The starting design is an 84-residue minibinder that lays its third strand alongside a strand of the bacterial flagellar protein FlbD and reaches across to a neighbouring helix. The target sequence may represent only one domain of FlbD. All structures and binding effects described here are computed predictions, not measurements.

Target sequence: MIRLTRLNGSEFVLNAELIREVEATPDTILTLVSGERLLVRDGVDDVVAAVLEYRRTVYQGMPNQGGNDA

Starting design: SPRKLSRAEALRILRRAIAANANDPDTAARLTRILRLIEKSDSDGNYEADAFPEDGGSGLVVEETAPSGTRRYYFIKKSELFPQ

Here is the predicted structure of the unmutated complex.
Amino acid sequence: MIRLTRLNGSEFVLNAELIREVEATPDTILTLVSGERLLVRDGVDDVVAAVLEYRRTVYQGMPNQGGNDA
Amino acid sequence: SPRKLSRAEALRILRRAIAANANDPDTAARLTRILRLIEKSDSDGNYEADAFPEDGGSGLVVEETAPSGTRRYYFIKKSELFPQ
């Protein structure tokens, strides 16, 4: 799950597995696997980073607790 | 951190994944569409995978920059790259 902010400032949580595409046209637009499109305040680079961090945690085990990220 | 891939590496990973999805035509079609986007680019696109093993790690991200300057990212998850 990742935390995002709607254009109106309300926060919501989204399953990162649902995100198919992200585009930066002044606003950040997410396209979900359903075809639904969401506009968010989050920058496109922040969304991409959040999705990649989610994938690392889910698919690579939970490495962030041992060795303090070492 | 994601690892940058060359255009050739990204194409190789996608071609393998498309073949692996021969019995899932919806996934194969989506991957083929992304492959065609990469093939049409002038090799200036960005191609990232998670830094871990198995050709693309736990997923692949493809960045496309349209002539208008619009940046678009396509997320391909591990289950699409390595179907069962």

Residues belong to the binder unless marked as the target's. The backbones of Arg71, Tyr73 and Phe75 pair with target Ala24, Val22 and Arg20, respectively. Tyr73 rests on target Val44 and Val48, and Phe75 sits in a largely hydrophobic patch that includes target Ile19, Val22, Val48 and Val51. Around them, Arg71 forms a salt bridge with target Asp45, and Arg72 with target Glu23. Each step mutates the parent, the best design so far.

Step 1 puts valine in place of Pro2 and phenylalanine in place of Tyr74, and the ranking is essentially unchanged. Near the start of the chain, Val2 gives up the proline's contact with target Leu52. On strand 3, Phe74 lies against target Glu21 as the tyrosine does, which suggests that the hydroxyl is dispensable. Neither mutation is carried forward.

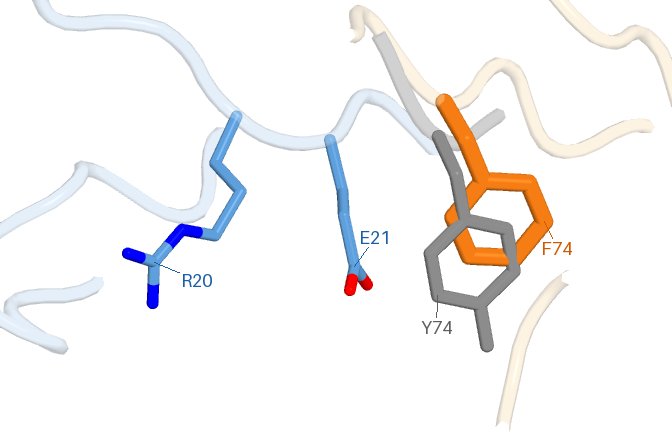
Phenylalanine in place of Tyr74 near target Arg20 and Glu21, with the old side chain gray, the new one orange and target residues blue. Dashes in these pictures mark polar contacts in a single prediction; the text goes by what most predictions agree on, which may be fewer bonds.

Step 2 tries leucine in place of Ser58, valine in place of Phe75 and glutamate in place of Ile76. It ranks far worse. In the parent, Ser58 touches target Tyr59 and the Ile76 backbone hydrogen-bonds to target Arg55, but the variant cannot be placed reliably. Valine may be too short to fill the patch under Phe75, though its effect is not isolated.

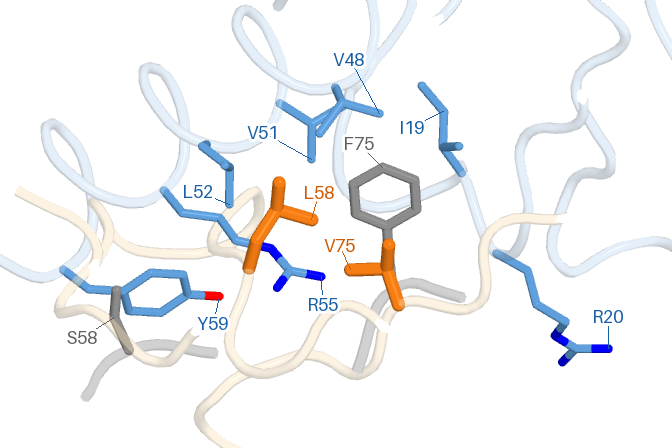
Valine in place of Phe75 and leucine in place of Ser58, overlaid on the parent's pose near target Val48, Val51 and Tyr59.

In step 3, glutamine in place of both Phe52 and Tyr73, with tryptophan in place of Phe75, is predicted to be severely damaging. No dependable binding arrangement emerges. The mutations replace a strand 1 ring that meets target Gln60 and both rings over the target's valines. Polar glutamine at 73 probably covers that surface poorly, while tryptophan may crowd it.

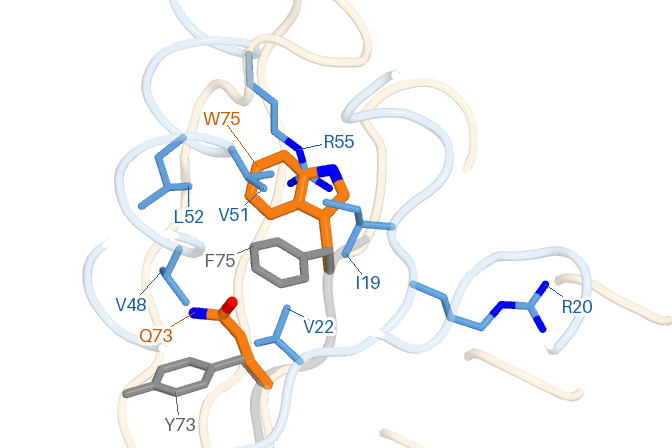
Tryptophan in place of Phe75 and glutamine in place of Tyr73, overlaid on the parent's pose near target Val22, Val48 and Val51.

Step 4 combines glycine in place of Tyr73, methionine in place of Ile76 and valine in place of Lys77, and ranks much worse. The variant's position on the target is uncertain. Lys77 only grazes the target in the parent, so the likelier cause is glycine, which removes the ring covering target Val44 and Val48 and tends to destabilize strands.

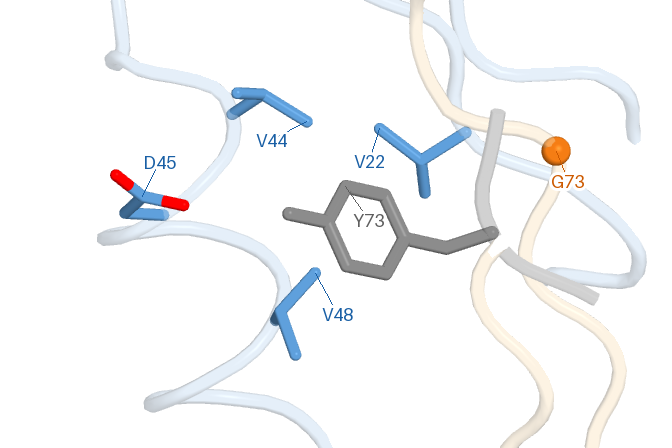
Glycine in place of Tyr73, overlaid on the parent's pose near target Val44, Asp45 and Val48.

Step 5 introduces aspartate in place of Glu48, tyrosine in place of Arg72, tryptophan in place of Tyr73 and glutamate in place of Ile76. The predicted damage is large, and no trustworthy complex results. Glu48 has no stable target contact to lose. Tyrosine, however, cannot reproduce Arg72's salt bridge to target Glu23, and tryptophan may be too bulky at 73.

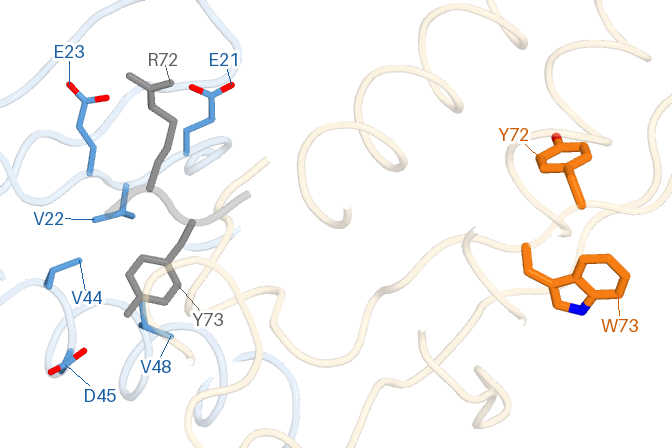
Tryptophan in place of Tyr73 and tyrosine in place of Arg72, overlaid on the parent's pose near target Glu23, Val44 and Val48.

With tyrosine in place of Phe52 and proline in place of Asp55, step 6 ranks better and becomes the parent. Loop position 55, previously unengaged, now lies against target Leu52 and Arg56, and neighbouring Glu54 gains a salt bridge to target Arg55. Position 52 loses its contact with target Gln60. Proline's rigid ring may settle the loop against the helix, but the tyrosine could also contribute.

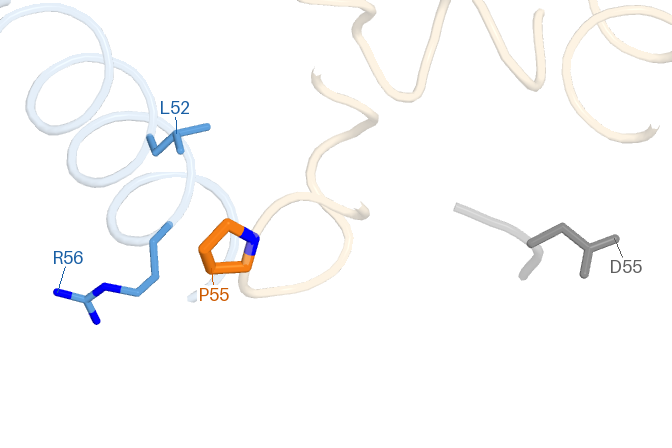
Proline in place of Asp55 near target Leu52 and Arg56, with the old binder overlaid on the new pose.

Step 7 puts serine in place of Glu54 and phenylalanine in place of both Tyr73 and Tyr74. The set is predicted to be advantageous and is carried forward. At 54, a hydrogen bond replaces the salt bridge to target Arg55. Phe73 loses the hydrogen bond to target Asp45 but keeps its strand pairing and valine contacts, while Phe74 stays on target Glu21. The rings appear to matter more than their hydroxyls.

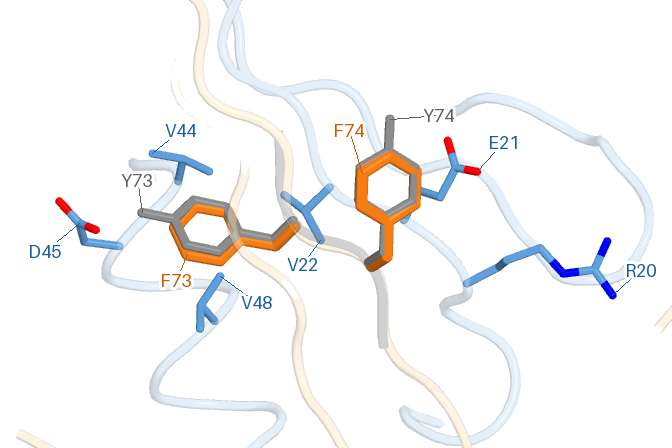
Phenylalanine in place of Tyr73 and Tyr74, near target Glu21, Val44, Asp45 and Val48.

Step 8 tries methionine in place of Arg33, leucine in place of Phe74, tryptophan in place of Phe75 and phenylalanine in place of Ile76. It ranks far worse, with no reliable placement. Arg33 and Ile76 have little contact with the target in this parent, so suspicion falls on the altered rings. As in step 3, tryptophan may overfill the space between target Ile19 and Val51.

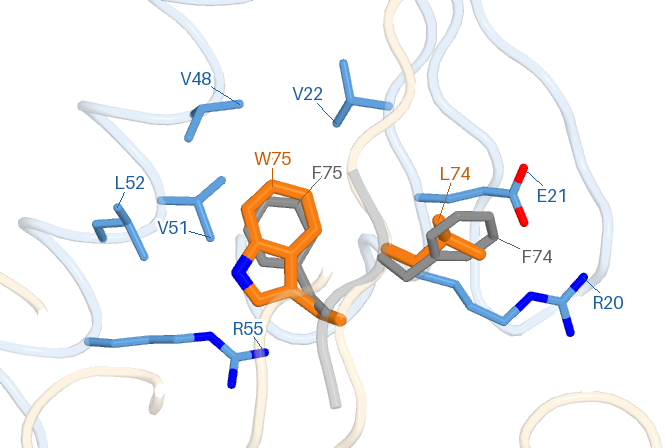
Tryptophan in place of Phe75 and leucine in place of Phe74, near target Glu21, Val48 and Val51.

In step 9, aspartate in place of Pro55, alanine in place of Ser58 and tyrosine in place of both Phe73 and Phe74 together rank worse. Asp55 forms a salt bridge with target Arg55 but leaves target Leu52 and Arg56. Ala58 drops the serine's contacts, and Ser54 loses its hydrogen bond. The tyrosines sit much as the phenylalanines do, so the cost more plausibly arises around the loop.

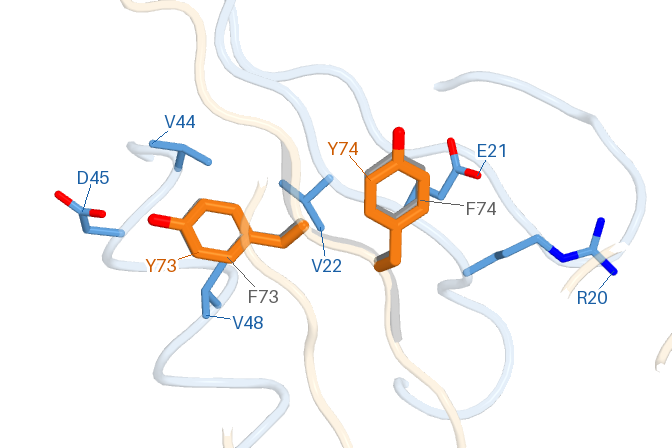
Tyrosine in place of Phe73 and Phe74, near target Glu21, Val44 and Val48.

Step 10 brings glutamate in place of Ser54, phenylalanine in place of Gly59 and alanine in place of Lys78, and is predicted to be damaging. The new ring on strand 2 reaches target Leu52 and Arg55, but Pro55 comes off the helix and Glu54 finds no steady partner. Position 78 is unengaged either way. The added packing may not repay what the loop loses.

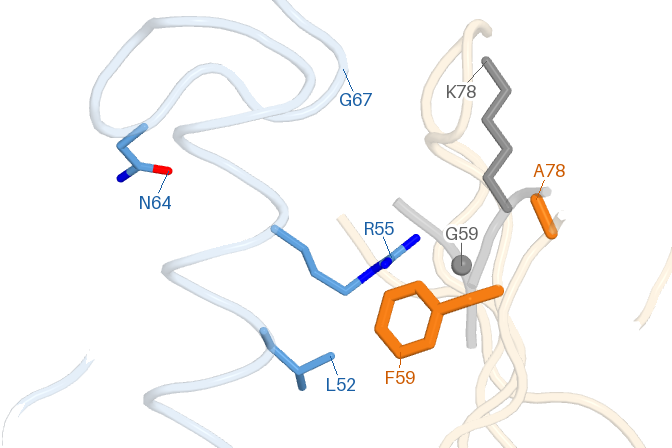
Phenylalanine in place of Gly59 and alanine in place of Lys78, with target Leu52, Arg55, Asn64 and Gly67.

Step 11, with glutamate in place of Ser54, aspartate in place of Pro55 and leucine in place of Lys77, also ranks worse. Glu54 recovers its salt bridge to target Arg55, yet Asp55 only brushes the surface. Leucine cannot supply the charge that pairs Lys77 with target Glu17, and the hydrogen bond there goes too. The loss of either proline or lysine could explain the result.

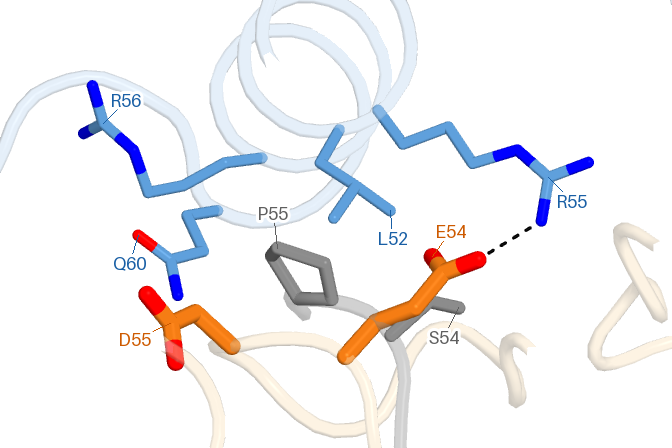
Aspartate in place of Pro55 and glutamate in place of Ser54, near target Leu52, Arg55 and Arg56.

Step 12 combines threonine in place of Glu48, glutamate in place of Ser54, phenylalanine in place of Gly59 and asparagine in place of Phe82. It ranks better and is the new parent. Phe59 covers target Val51, Leu52 and Arg55, a surface that glycine hardly reaches. Glu54 forms a salt bridge with target Arg55, Pro55 shifts to target Tyr59, and the Pro53 backbone hydrogen-bonds to target Gln60.

Step 10 has the same mutations at 54 and 59, without the salt bridge or the ring's contact with target Val51. The two variants differ only at positions 48, 78 and 82, none of which shows a steady contact, so the contacts do not explain why they settle differently.

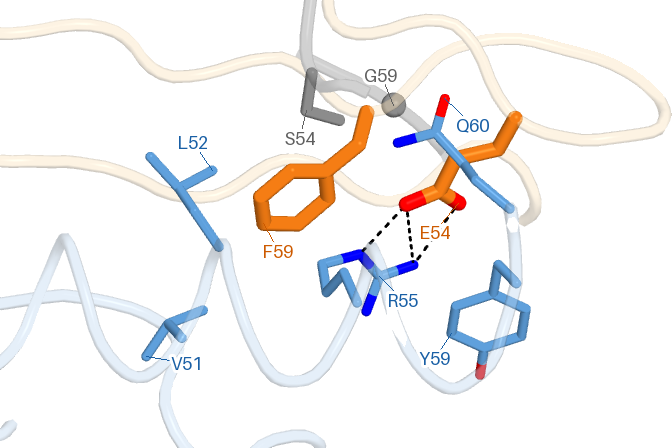
Glutamate in place of Ser54 and phenylalanine in place of Gly59 near target Val51, Arg55 and Tyr59, with the old binder overlaid on the new pose.

Step 13 puts histidine in place of both Arg33 and Arg71, tryptophan in place of Glu54 and threonine in place of Phe74. These are predicted to be highly damaging. His71 keeps the strand pairing but loses the salt bridge to target Asp45, and Trp54 trades the one with target Arg55 for contact with target Leu52. Thr74 still touches target Glu21, and position 33 has little contact to lose, so the missing charge pairs are plausible causes.

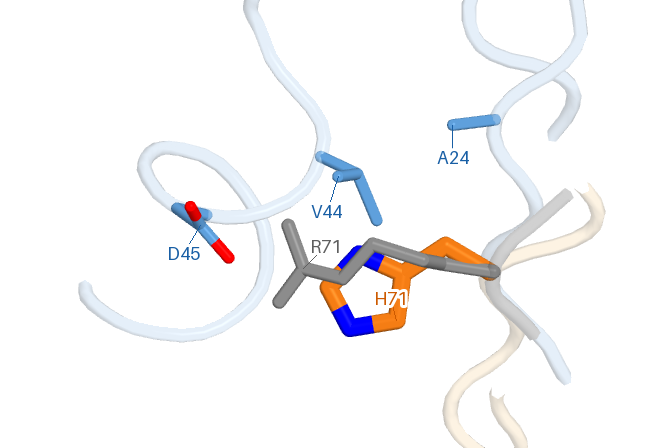
Histidine in place of Arg71, near target Ala24, Val44 and Asp45.

In step 14, proline in place of Ser43 and threonine in place of Gly45 rank worse. Neither loop position engages the target before or after, so direct contacts offer no explanation. Elsewhere, Lys77 loses its bonds to target Glu17, perhaps because the altered loop shifts the fold.

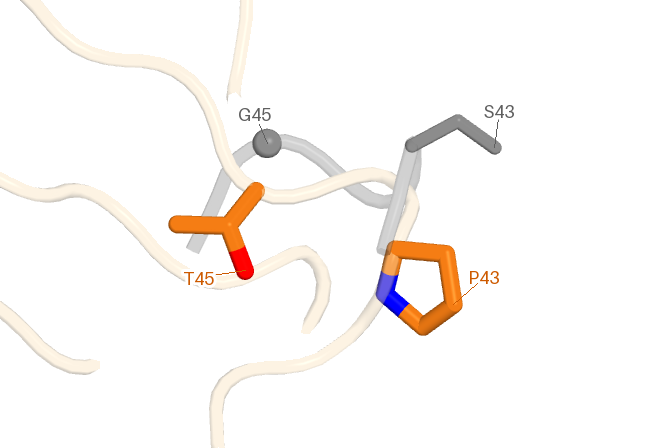
Proline in place of Ser43 and threonine in place of Gly45, with the old binder overlaid on the new pose and no target residue nearby.

Step 15 pairs threonine in place of Gly45 with proline in place of Ser58, and ranks far worse. Neither site holds the target in parent or variant, yet Pro53 lets go of target Gln60, and Glu54 of target Arg55 and Tyr59. Proline restricts the backbone and lacks an amide hydrogen, so it may distort strand 2 and the preceding loop. Threonine may share the blame.

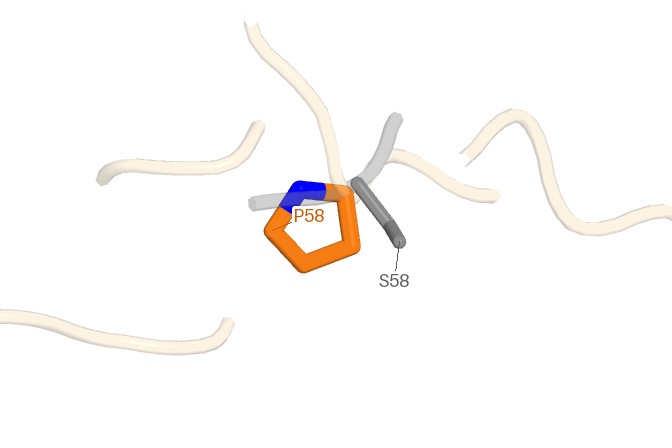
Proline in place of Ser58, with no target residue close enough to show.

Step 16 tries tyrosine in place of Phe59, methionine in place of Val61, valine in place of Phe73 and aspartate in place of Phe75. The combination is predicted to be damaging. Strand pairing survives, but Tyr59 loses target Val51, Val73 loses target Val44, and Asp75 exchanges hydrophobic packing for a salt bridge with target Arg55. Met61 spreads over target Val48, Val51 and Leu52, which may partly compensate for the missing rings.

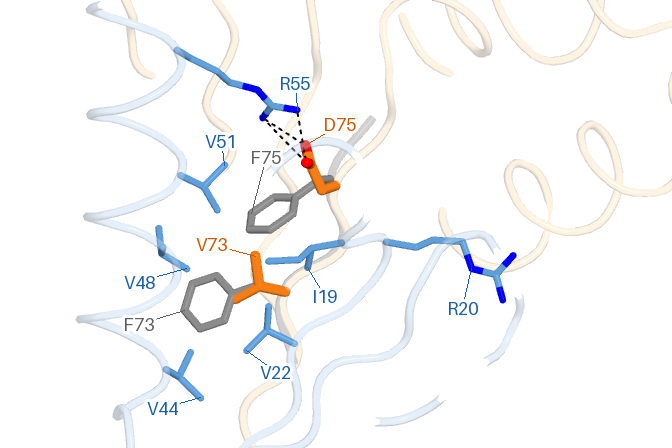
Aspartate in place of Phe75 and valine in place of Phe73, near target Val44, Val48 and Arg55.

With glutamine in place of Arg71 and histidine in place of Phe75, step 17 ranks much worse. No convincing bound structure is found. Glutamine lacks the charge that pairs Arg71 with target Asp45, and histidine, though aromatic, is probably too polar for the patch around target Val22 and Val48.

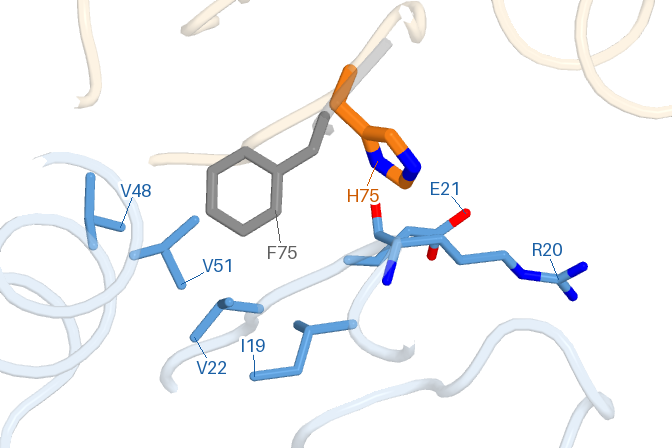
Histidine in place of Phe75, overlaid on the parent's pose near target Ile19, Val22, Val48 and Val51.

Step 18 puts arginine in place of Glu54 and valine in place of Phe59, and the predicted damage is severe. Arg54 cannot form the salt bridge with target Arg55 and instead hydrogen-bonds to the backbone of target Val58 and Tyr59. Val59 still touches target Arg55 but no longer covers target Val51 and Leu52. The new bonds apparently do not offset those losses.

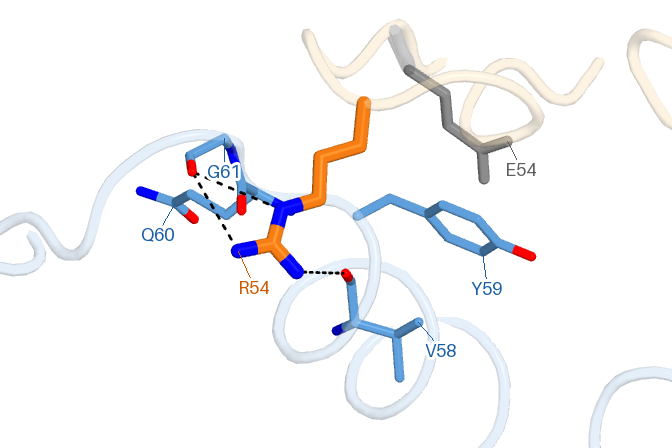
Arginine in place of Glu54 near target Val58, Tyr59 and Gly61, with the old binder overlaid on the new pose.

The best design overall comes from step 12 and ranks far better than the start, with a confidently predicted interface. It carries Thr48, Tyr52, Pro55, Phe59, Phe73, Phe74 and Asn82, while position 54 is back to its original glutamate.

Final design: SPRKLSRAEALRILRRAIAANANDPDTAARLTRILRLIEKSDSDGNYTADAYPEPGGSFLVVEETAPSGTRRFFFIKKSELNPQ

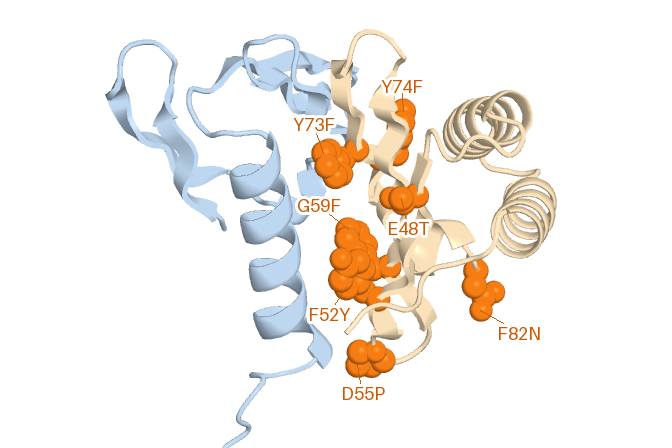
The final complex, with the target pale blue, the binder pale orange and side chains that differ from the start as orange spheres.

Against FlbD, the predictions favor a strand that pairs with target Arg20, Val22 and Ala24 and presents phenylalanines at binder positions 73 and 75 to the adjacent hydrophobic patch. Tyrosine also fits at 73, and either ring serves at 74. Positive side chains at 71 and 77 flank this core, meeting target Asp45 and Glu17. Along the target helix, the favored combination is Phe59 over target Val51 and Leu52, Glu54 beside target Arg55, and proline at 55, although the benefit of the first two depends on the surrounding sequence.

The predictions disfavor designs with a smaller, more polar or bulkier residue than phenylalanine at 75, a nonaromatic residue or tryptophan at 73, or no positive charge at 71. They also disfavor those with aspartate at 55, arginine or tryptophan at 54, proline at 58 or threonine at 45. Because every step changes several residues, these preferences are inferred from combinations of mutations.